Mutating a nanobody against a plant COG7 subunit

The target was conserved oligomeric Golgi complex subunit 7 from flowering plants, possibly just one domain of it: SQVAEGATALFMEQLRGIHYITDRGAQQLAADIEYLNNVLSALSMPIPPFLSTFHACISTPRDQVRDLIKSDGGAQLDLPTAHLVSKIRRISLE

The starting binder was a 114-residue nanobody: QVQLVESGGGLVQAEGSLRLSCLVSGDVPNLNNIGWYRQAPGKQREFVARILTQFLIQYADSVRGRFTISKDNSKKTLYLQMGSLQPEDTAVYYCRLQGRRKYWGQGTQVTVSS

Predicted complex (target, then binder):
């Protein structure tokens, strides 16, 4: 649906504009993205890799984010998105 | 603390099917970043399949289309449905959960005969 595609694109642009988020804020944002992803799935629309990766990284406990990204499965993430989320959460990947 | 117990391994003929289970015990609120690895004799342990989240499921290229990973959060159980099995799928299969640290099960042997 064109309305859902447009709303999704606008939402993703808002996410790209975030420069800092607290752990509590991350929990709320994870729920918001999860809701959007569920709507897209219900409409049989593909979930953009940006949203699936953002959700995975924002919903992961702070002390586990580095391992999520650095693990042998990390190459299958949208890495620019994973790095963006770690940056806005102030999580070191080194 | 957290324990993983695999079951369902065995001997099966080529082109056969087998379903593995991994029961997770302990305080694990979600079955995310949980998956299967395997190790054939003389080889390094290799990735098979993983559920990072309900929106991001990953498979090794060698098993894509033949294996299906799934979970039942209420039963705290991870599954691997293996179809079209070939002798090269013979290995010990391990369940892995990423929590505060990496947790591994004891492994279950899968042997595919020609």
């Amino acid at each position: 649906s064109q309305v859902a595609e447009g709303a999704t694109a606008l939402f993703m642009e808002q996410l790209r504009g975030i420069h800092y988020i607290t752990d509590r804020g991350a929990q709320q944002l994870a729920a918001d993205i999860e809701y959007l992803n569920n709507v897209l799935s219900a409409l049989s629309m593909p979930i953009p890799p940006f949203l699936s990766t953002f959700h995975a990284c924002i919903s992961t406990p702070r002390d586990q984010v580095r391992d999520l990204i650095k693990s042998d499965g990390g190459a299958q993430l949208d890495l620019p998105t994973a790095h963006l989320v770690s940056k806005i959460r102030r999580i070191s990947l080194e | 603390q957290v324990q993983l117990v695999e079951s369902g391994g065995g001997l099966v003929q080529a082109e056969g099917s087998l379903r593995l289970s991994c029961l997770v015990s302990g305080d694990v609120p979600n079955l995310n970043n949980i998956g299967w690895y395997r190790q054939a004799p003389g080889k390094q342990r290799e990735f098979v399949a993983r559920i990072l989240t309900q929106f991001l499921i990953q498979y090794a290229d060698s098993v894509r289309g033949r294996f299906t990973i799934s979970k039942d959060n209420s039963k705290k159980t991870l599954y691997l449905q293996m179809g079209s099995l070939q002798p090269e799928d013979t290995a010990v299969y391990y369940c892995r959960l990423q929590g505060r640290r990496k947790y591994w099960g004891q492994g279950t042997q899968v042997t595919v005969s020609s």

The site combined helices and loops. The binder's CDR2 lay across the target's Glu34, Asn37, Asn38, Ile47, His55, Ala56, Leu68, Gly73 and Gln76. Its framework Tyr37 rested against target Asp72, and its CDR3 Arg96 formed a salt bridge with target Asp67.

Numbering runs sequentially along each chain, with no antibody scheme. All structures and outcomes here were computed, and none was measured. Each variant was made from the best design so far, the incumbent, and compared with it. Mutated residues always belong to the binder.

The first variant combined Asn33Arg, Arg50Leu, Phe55Asn and Gly99Asp. Phe55 had nestled among the target's Glu34, Asn37, Asn38, Ile47 and His55, while the other three only grazed the surface. So here's the deal with this variant: it was predicted to bind far worse. No reliable pose emerged. Trading a broad ring for a small amide may have cost too much contact.

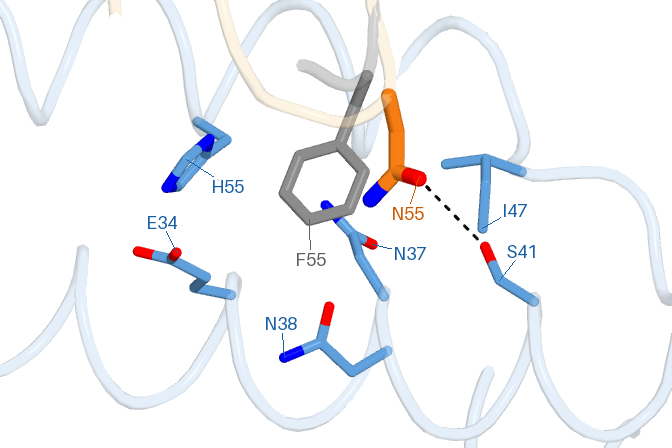
Phe55Asn near target Asn37, Asn38 and Ile47, with the old side chain gray, the new one orange and the target's residues blue. In every panel, a dashed line is a polar contact in that particular model; only those that persist from model to model count as bonds in the text.

Next came Arg50Ser in CDR2 and Gln98Glu in CDR3. Arg50 had brushed target Asp72 and Gly73, and Gln98 target Gln64 and Asp67. Owing to this pair, the modelled complex weakened sharply and had no dependable arrangement. Both mutations made the binder more negative beside target aspartates, a plausible cause.

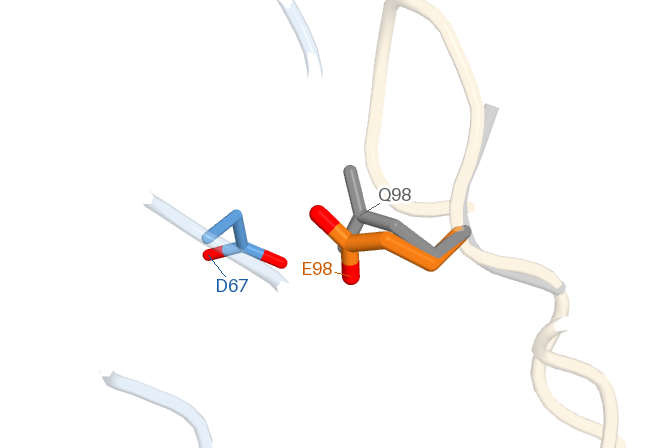
Gln98Glu near target Asp67, with the variant laid onto the earlier design's pose.

Another variant carried Gln54Lys, Leu56Asp, Gln98Ser and Gly99Leu. Gln54 had hydrogen-bonded to target Glu34, Leu56 had skimmed target Ser52, Ala56 and Leu77, and the CDR3 pair had made only light contact. Predicted binding after these mutations was much weaker, with no clear placement. Putting a charge at 56, beside nonpolar side chains, may have contributed.

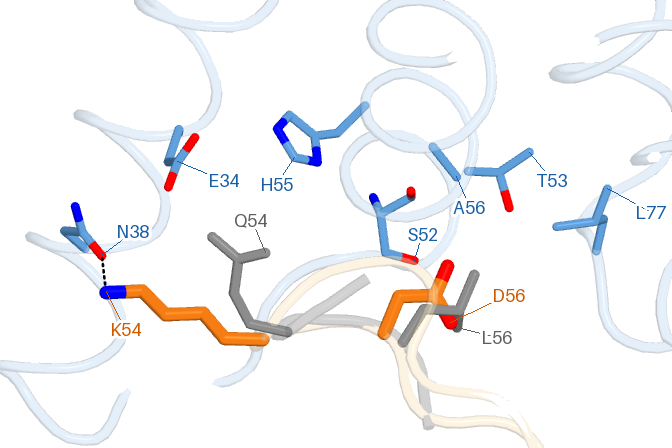
Leu56Asp and Gln54Lys with target Glu34, Asn38, Ala56 and Leu77.

Pro29Ser, Gln54Pro, Gln58Glu and Gln98Ala followed. Pro29 had no steady contact and Gln98 little, but Gln54 bonded to target Glu34, and Gln58 bonded to the backbone of target Gly73 while leaning on target Gln76. Under this set, predicted affinity fell steeply and the pose was uncertain. Neither proline nor glutamate can normally donate a hydrogen bond as glutamine does, which may have mattered.

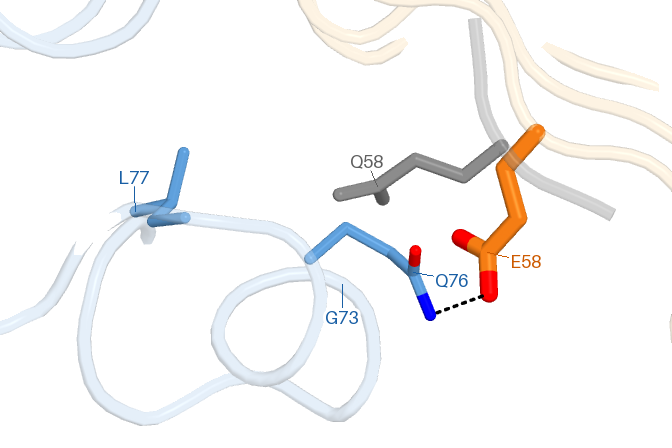
Gln58Glu beside target Gly73, Gln76 and Leu77.

Gln54Pro, Gln58Glu and Gln98Ala were then joined by Lys102Ser, which replaced a lysine at the fringe of target Asp67. This variant was predicted to bind far worse, and could not be placed reliably. The three mutations shared with the previous variant were the likeliest source of trouble.

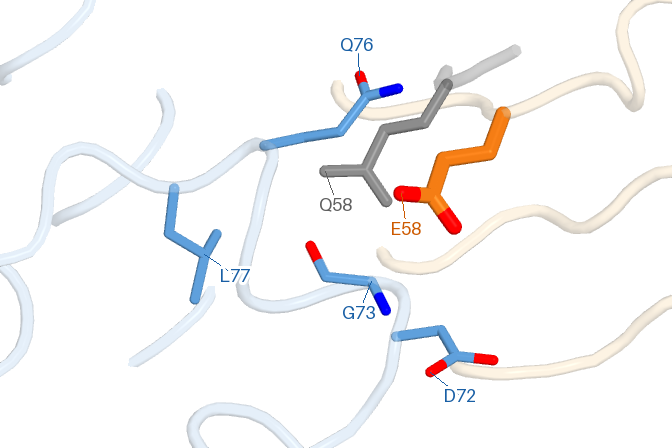
Gln58Glu with target Asp72, Gly73, Gln76 and Leu77.

Then came Asn32Pro in CDR1, with Phe55His, Gln58Leu and Gln98Gly. Asn32 had no steady partner, Phe55 sat by target Asn37, Asn38 and Ile47, Gln58 met target Gly73 and Gln76, and Gln98 grazed target Gln64 and Asp67. Owing to these mutations, the modelled complex strengthened, and the variant became the incumbent.

Binder His55 stayed against target Asn37 and Ile47 and added a hydrogen bond to target Asn38. Leu58 lay against target Gln76 and Leu77, while Pro32 and Gly98 touched only lightly. Elsewhere, binder Asn33 bonded to target Asp67, Arg50 bonded to the backbone of target Leu68, and Phe47 met target Gly73. A polar ring beside asparagines and a leucine beside a leucine both make chemical sense, though no mutation was isolated.

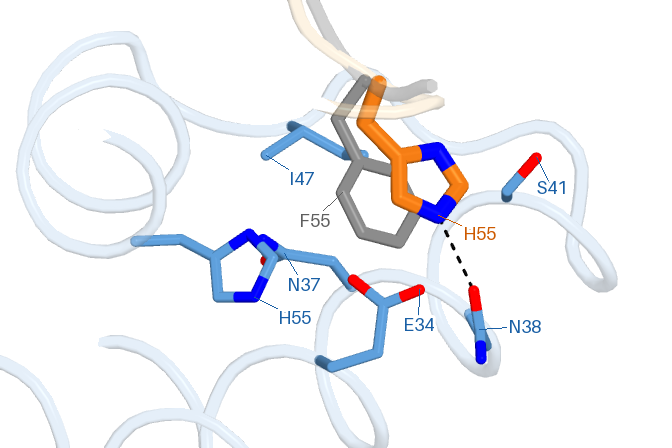
Phe55His among target Asn37, Asn38 and Ile47.

On this new background came Arg50Leu, Leu52Glu, Arg96Ser and Gly98Ile. Arg50 had bonded to the backbone of target Leu68 and Asp72, and Leu52 had sat against target Leu68 and Leu77. Arg96 had held target Asp67 and Ser71, with Gly98 just alongside. Predicted binding afterwards was far weaker, without a trustworthy pose. Losing both arginines while pushing an acid against leucines probably undid polar and hydrophobic contacts together.

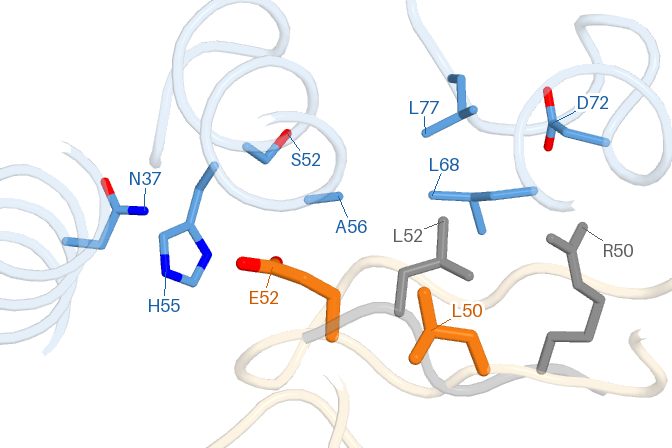
Leu52Glu and Arg50Leu near target Leu68, Asp72 and Leu77.

Thr53Ser was paired with Arg101Asp. Thr53 had rested on the target's His55 and Ala56, and Arg101 had no steady contact. Under this pair, predicted affinity went down. Ser53 only brushed target His55, and Asp101 found no partner. Either the lost methyl group or the charge reversal near an acidic site could have been responsible.

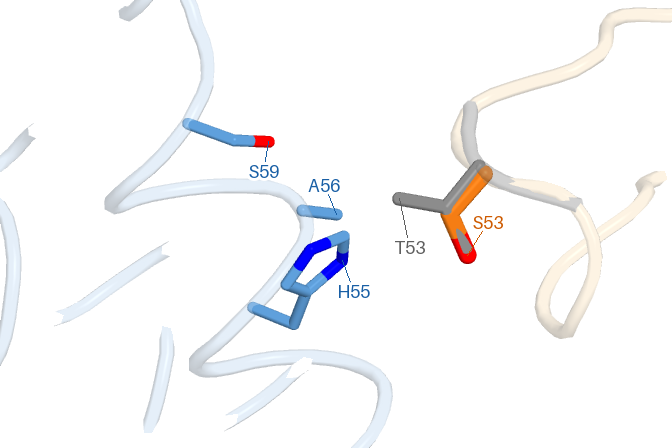
Thr53Ser beside target His55, Ala56 and Ser59.

The next variant had Arg50Glu, Tyr59Asn, Gly98Pro and Arg100Ile. Arg50 had bonded to the target backbone, and Tyr59 through its own backbone to target Gln76. Gly98 had skimmed target Gln64 and Asp67, and Arg100 had lain against target Asp63. Here's the deal with this one: predicted binding was far worse, with no settled pose. Once more, removing positive charge near the target's aspartates was a likely factor.

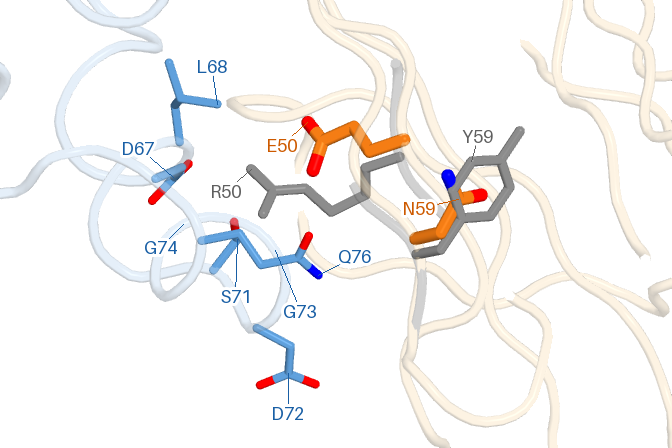
Arg50Glu and Tyr59Asn near target Leu68, Asp72 and Gln76.

Thr53Ser returned with Gln54Leu. Thr53 had contacted target His55 and Ala56, and Gln54 had hydrogen-bonded to target Glu34 and Asn38. Owing to the pair, the modelled complex weakened greatly and lost any reliable pose. Leucine's side chain cannot make those bonds, which suggested that position 54 needed its amide.

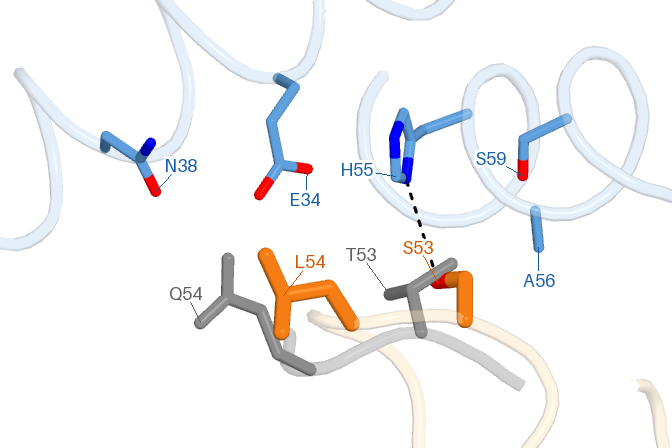
Thr53Ser and Gln54Leu with target Glu34, Asn38, His55 and Ala56.

Thr53Ser was also tried with Ile57Lys. Thr53 again gave up its place against target His55 and Ala56, while Ile57 had no steady contact. Predicted binding after these mutations was far stronger, and this variant became the incumbent.

Ser53 merely grazed target His55, and Lys57 had no steady partner. Target Ser71 gained hydrogen bonds from binder Asn33 and Arg50 and lost one from Arg96. The contacts at the mutated positions did not explain the gain. Since the other Ser53 variants had lost, Lys57 may have helped by replacing an exposed hydrophobic group with a positive charge, but it was never tested alone.

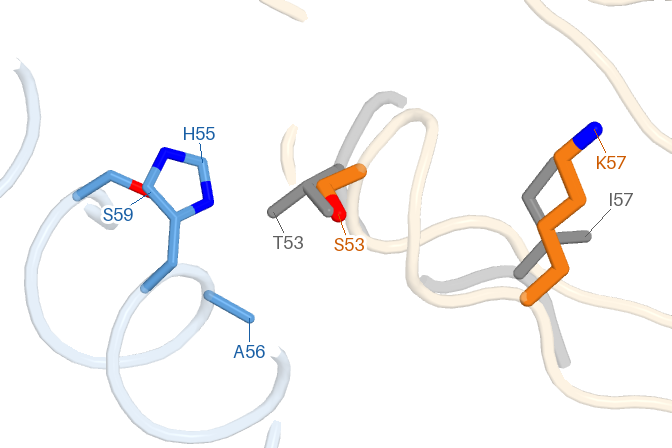
Thr53Ser and Ile57Lys, shown with target His55, Ala56 and Ser59.

Asn33Val and Leu56Tyr came next. Asn33 had bonded to target Asp67 and Ser71 and touched target Leu68, while Leu56 had fitted against target Ser52 and Leu77. Under these mutations, predicted affinity dropped sharply, leaving no credible pose. Valine could not keep the hydrogen bonds, and tyrosine may have been too bulky.

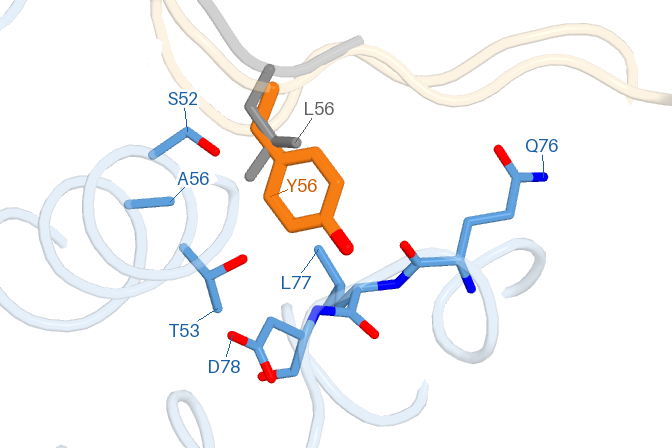
Leu56Tyr near target Ser52 and Leu77, with the variant laid onto the earlier design's pose.

Pro32Ser, Arg50Asp, Ser53Gly and Gly99Tyr were made together. Pro32 had rested on target Thr60, and Ser53 had brushed target His55. Arg50 had bonded to the backbone of target Leu68, Ser71 and Asp72, and Gly99's backbone to target Asp67. The variant was predicted to bind far worse, with its position unresolved. Aspartate at 50 would probably repel the carbonyl oxygens that arginine had held.

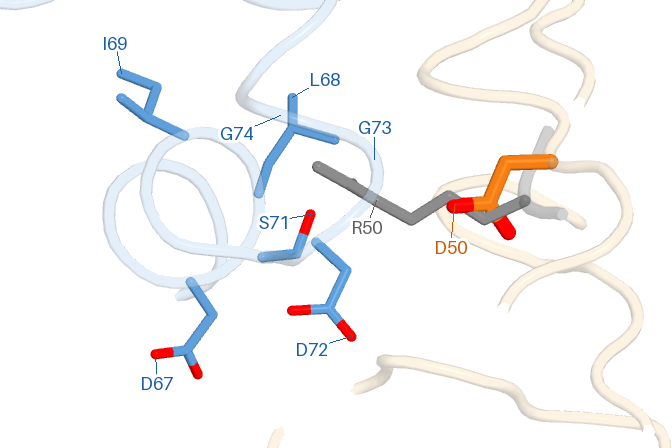
Arg50Asp beside target Leu68, Ser71 and Asp72.

Another set restored two starting residues, through His55Phe and Leu58Gln, and added Leu56Asp and Gly99Leu. Binder His55 had bonded to target Asn38, both leucines had contacted target Leu77, and Gly99 had bonded to target Asp67. Owing to these mutations, the modelled complex weakened greatly.

The pose shifted. Phe55 regained its broad contact, Asp56 bonded to target Gln76, Gln58 leaned on that same residue, and Leu99 lay against target Asp67. Binder Asn33 left target Asp67 and Leu68 for Asp72. Neither 56 nor 58 still covered target Leu77, which may have been the main cost.

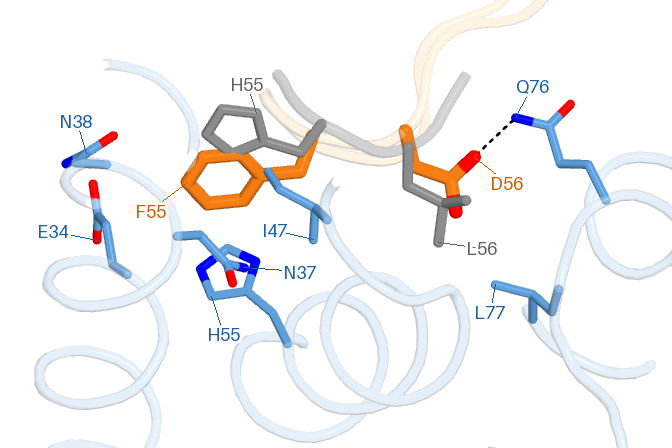
His55Phe and Leu56Asp with target Asn38, Ile47, Gln76 and Leu77.

Pro32Asn, His55Phe, Gly98Ser and Gly99Arg followed. These replaced residues that had met target Thr60, bonded to target Asn38, grazed target Gln64 and bonded to target Asp67, respectively. Predicted binding afterwards was weaker. Asn32 had no steady contact, and Ser98 and Arg99 had little. Phe55 touched more residues than histidine had, but apparently this did not offset the lost hydrogen bonds to target Asn38, Asp67 and Ser71.

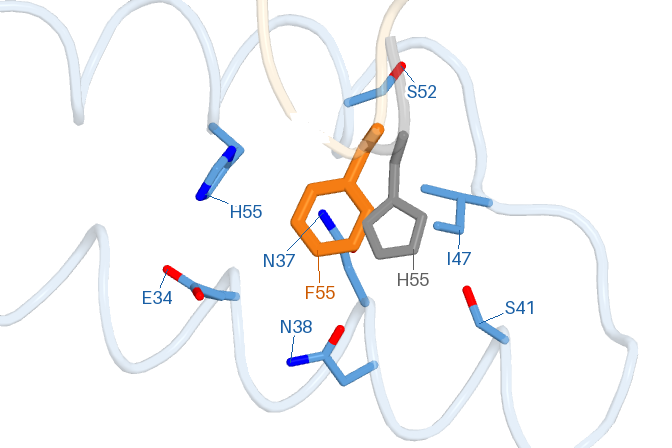
His55Phe among target Glu34, Asn37, Asn38, Ile47 and His55.

Leu58Phe was combined with Gly99Leu. Leu58 had sat against target Gly73, Gln76 and Leu77, and Gly99 had made its backbone bond to target Asp67. Under this pair, predicted affinity fell a long way, with no firm pose. Either larger residue might have crowded its surroundings.

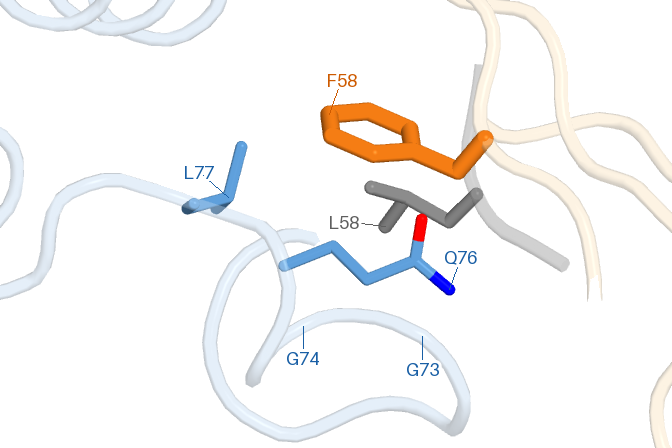
Leu58Phe beside target Gly73, Gln76 and Leu77.

Leu56Gly and Gly98Tyr replaced the leucine against target Ser52 and Leu77 and the glycine near target Gln64 and Asp67. So here's the deal with this variant: it was predicted to bind far worse, and found no stable placement. Glycine presumably left a gap at 56, while tyrosine may have strained CDR3.

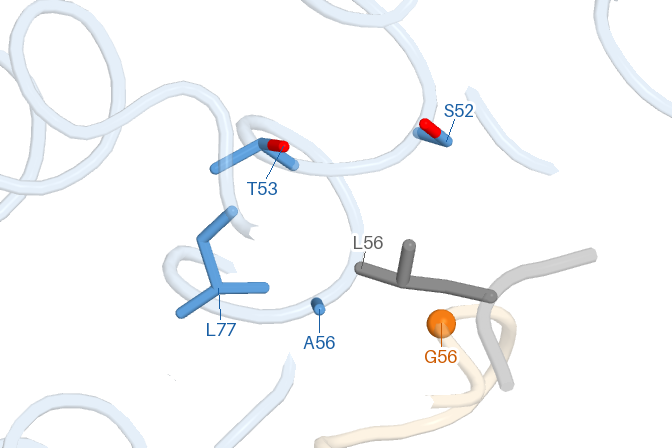
Leu56Gly near target Ser52 and Leu77, with the variant laid onto the earlier design's pose.

Leu56Asn and Gly99Ala altered the same leucine and the glycine bonded to target Asp67. Owing to the two, the modelled complex weakened severely and its pose was unreliable. Asparagine is close to leucine in size, so polarity may have been the problem, though even a methyl group at 99 could have disturbed the loop.

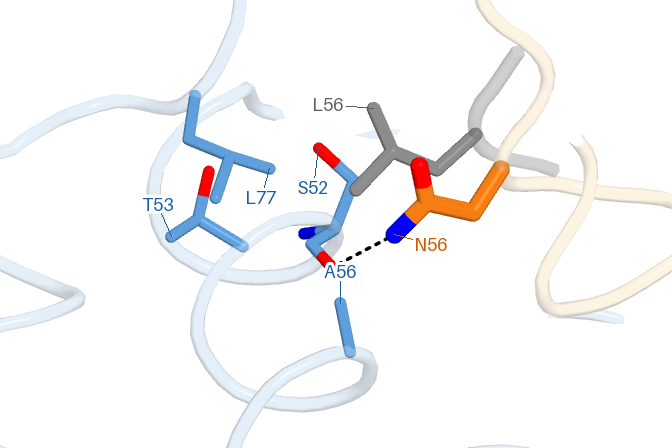
Leu56Asn with target Ser52, Ala56 and Leu77.

The best design overall carried Asn32Pro, Thr53Ser, Phe55His, Ile57Lys, Gln58Leu and Gln98Gly. It was predicted to bind far better than the start, with a confidently modelled interface: QVQLVESGGGLVQAEGSLRLSCLVSGDVPNLPNIGWYRQAPGKQREFVARILSQHLKLYADSVRGRFTISKDNSKKTLYLQMGSLQPEDTAVYYCRLGGRRKYWGQGTQVTVSS

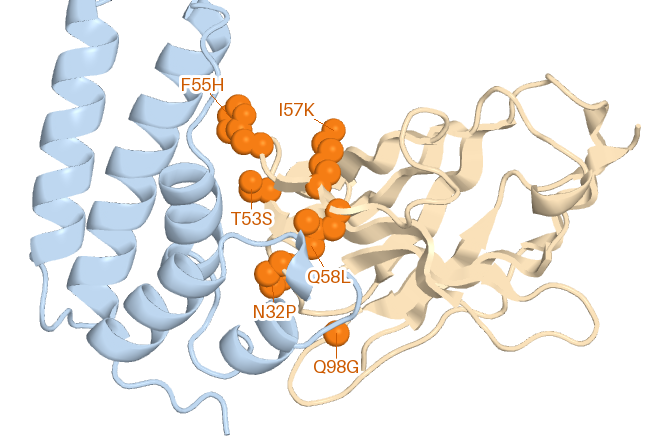
The final complex, with the target pale blue, the binder pale orange and the side chains that differ from the start as orange spheres.

The predictions favored a binder that matched three patches of this target. Around target Leu68 and Leu77, they favored leucines at binder positions 52, 56 and 58. By target Asn38, they favored hydrogen-bonding side chains, Gln54 and His55. Along the acidic stretch from target Asp63 to Asp72, they favored donors and positive charge: Asn33, Tyr37 and Arg50 made hydrogen bonds, and Arg96, Arg100 and Lys102 made salt bridges. Glycines at 98 and 99, Pro32 against target Thr60, and Ser53 paired with Lys57 completed the preferred design.

Because mutations always came in groups, the cautions are inferences. The predictions argued against adding acids near the target's aspartates, putting charged or bulky aromatic groups in the leucine patch, and replacing binder Arg50, Gln54, Leu56 or Gly99, since every variant that changed one of those four fared worse.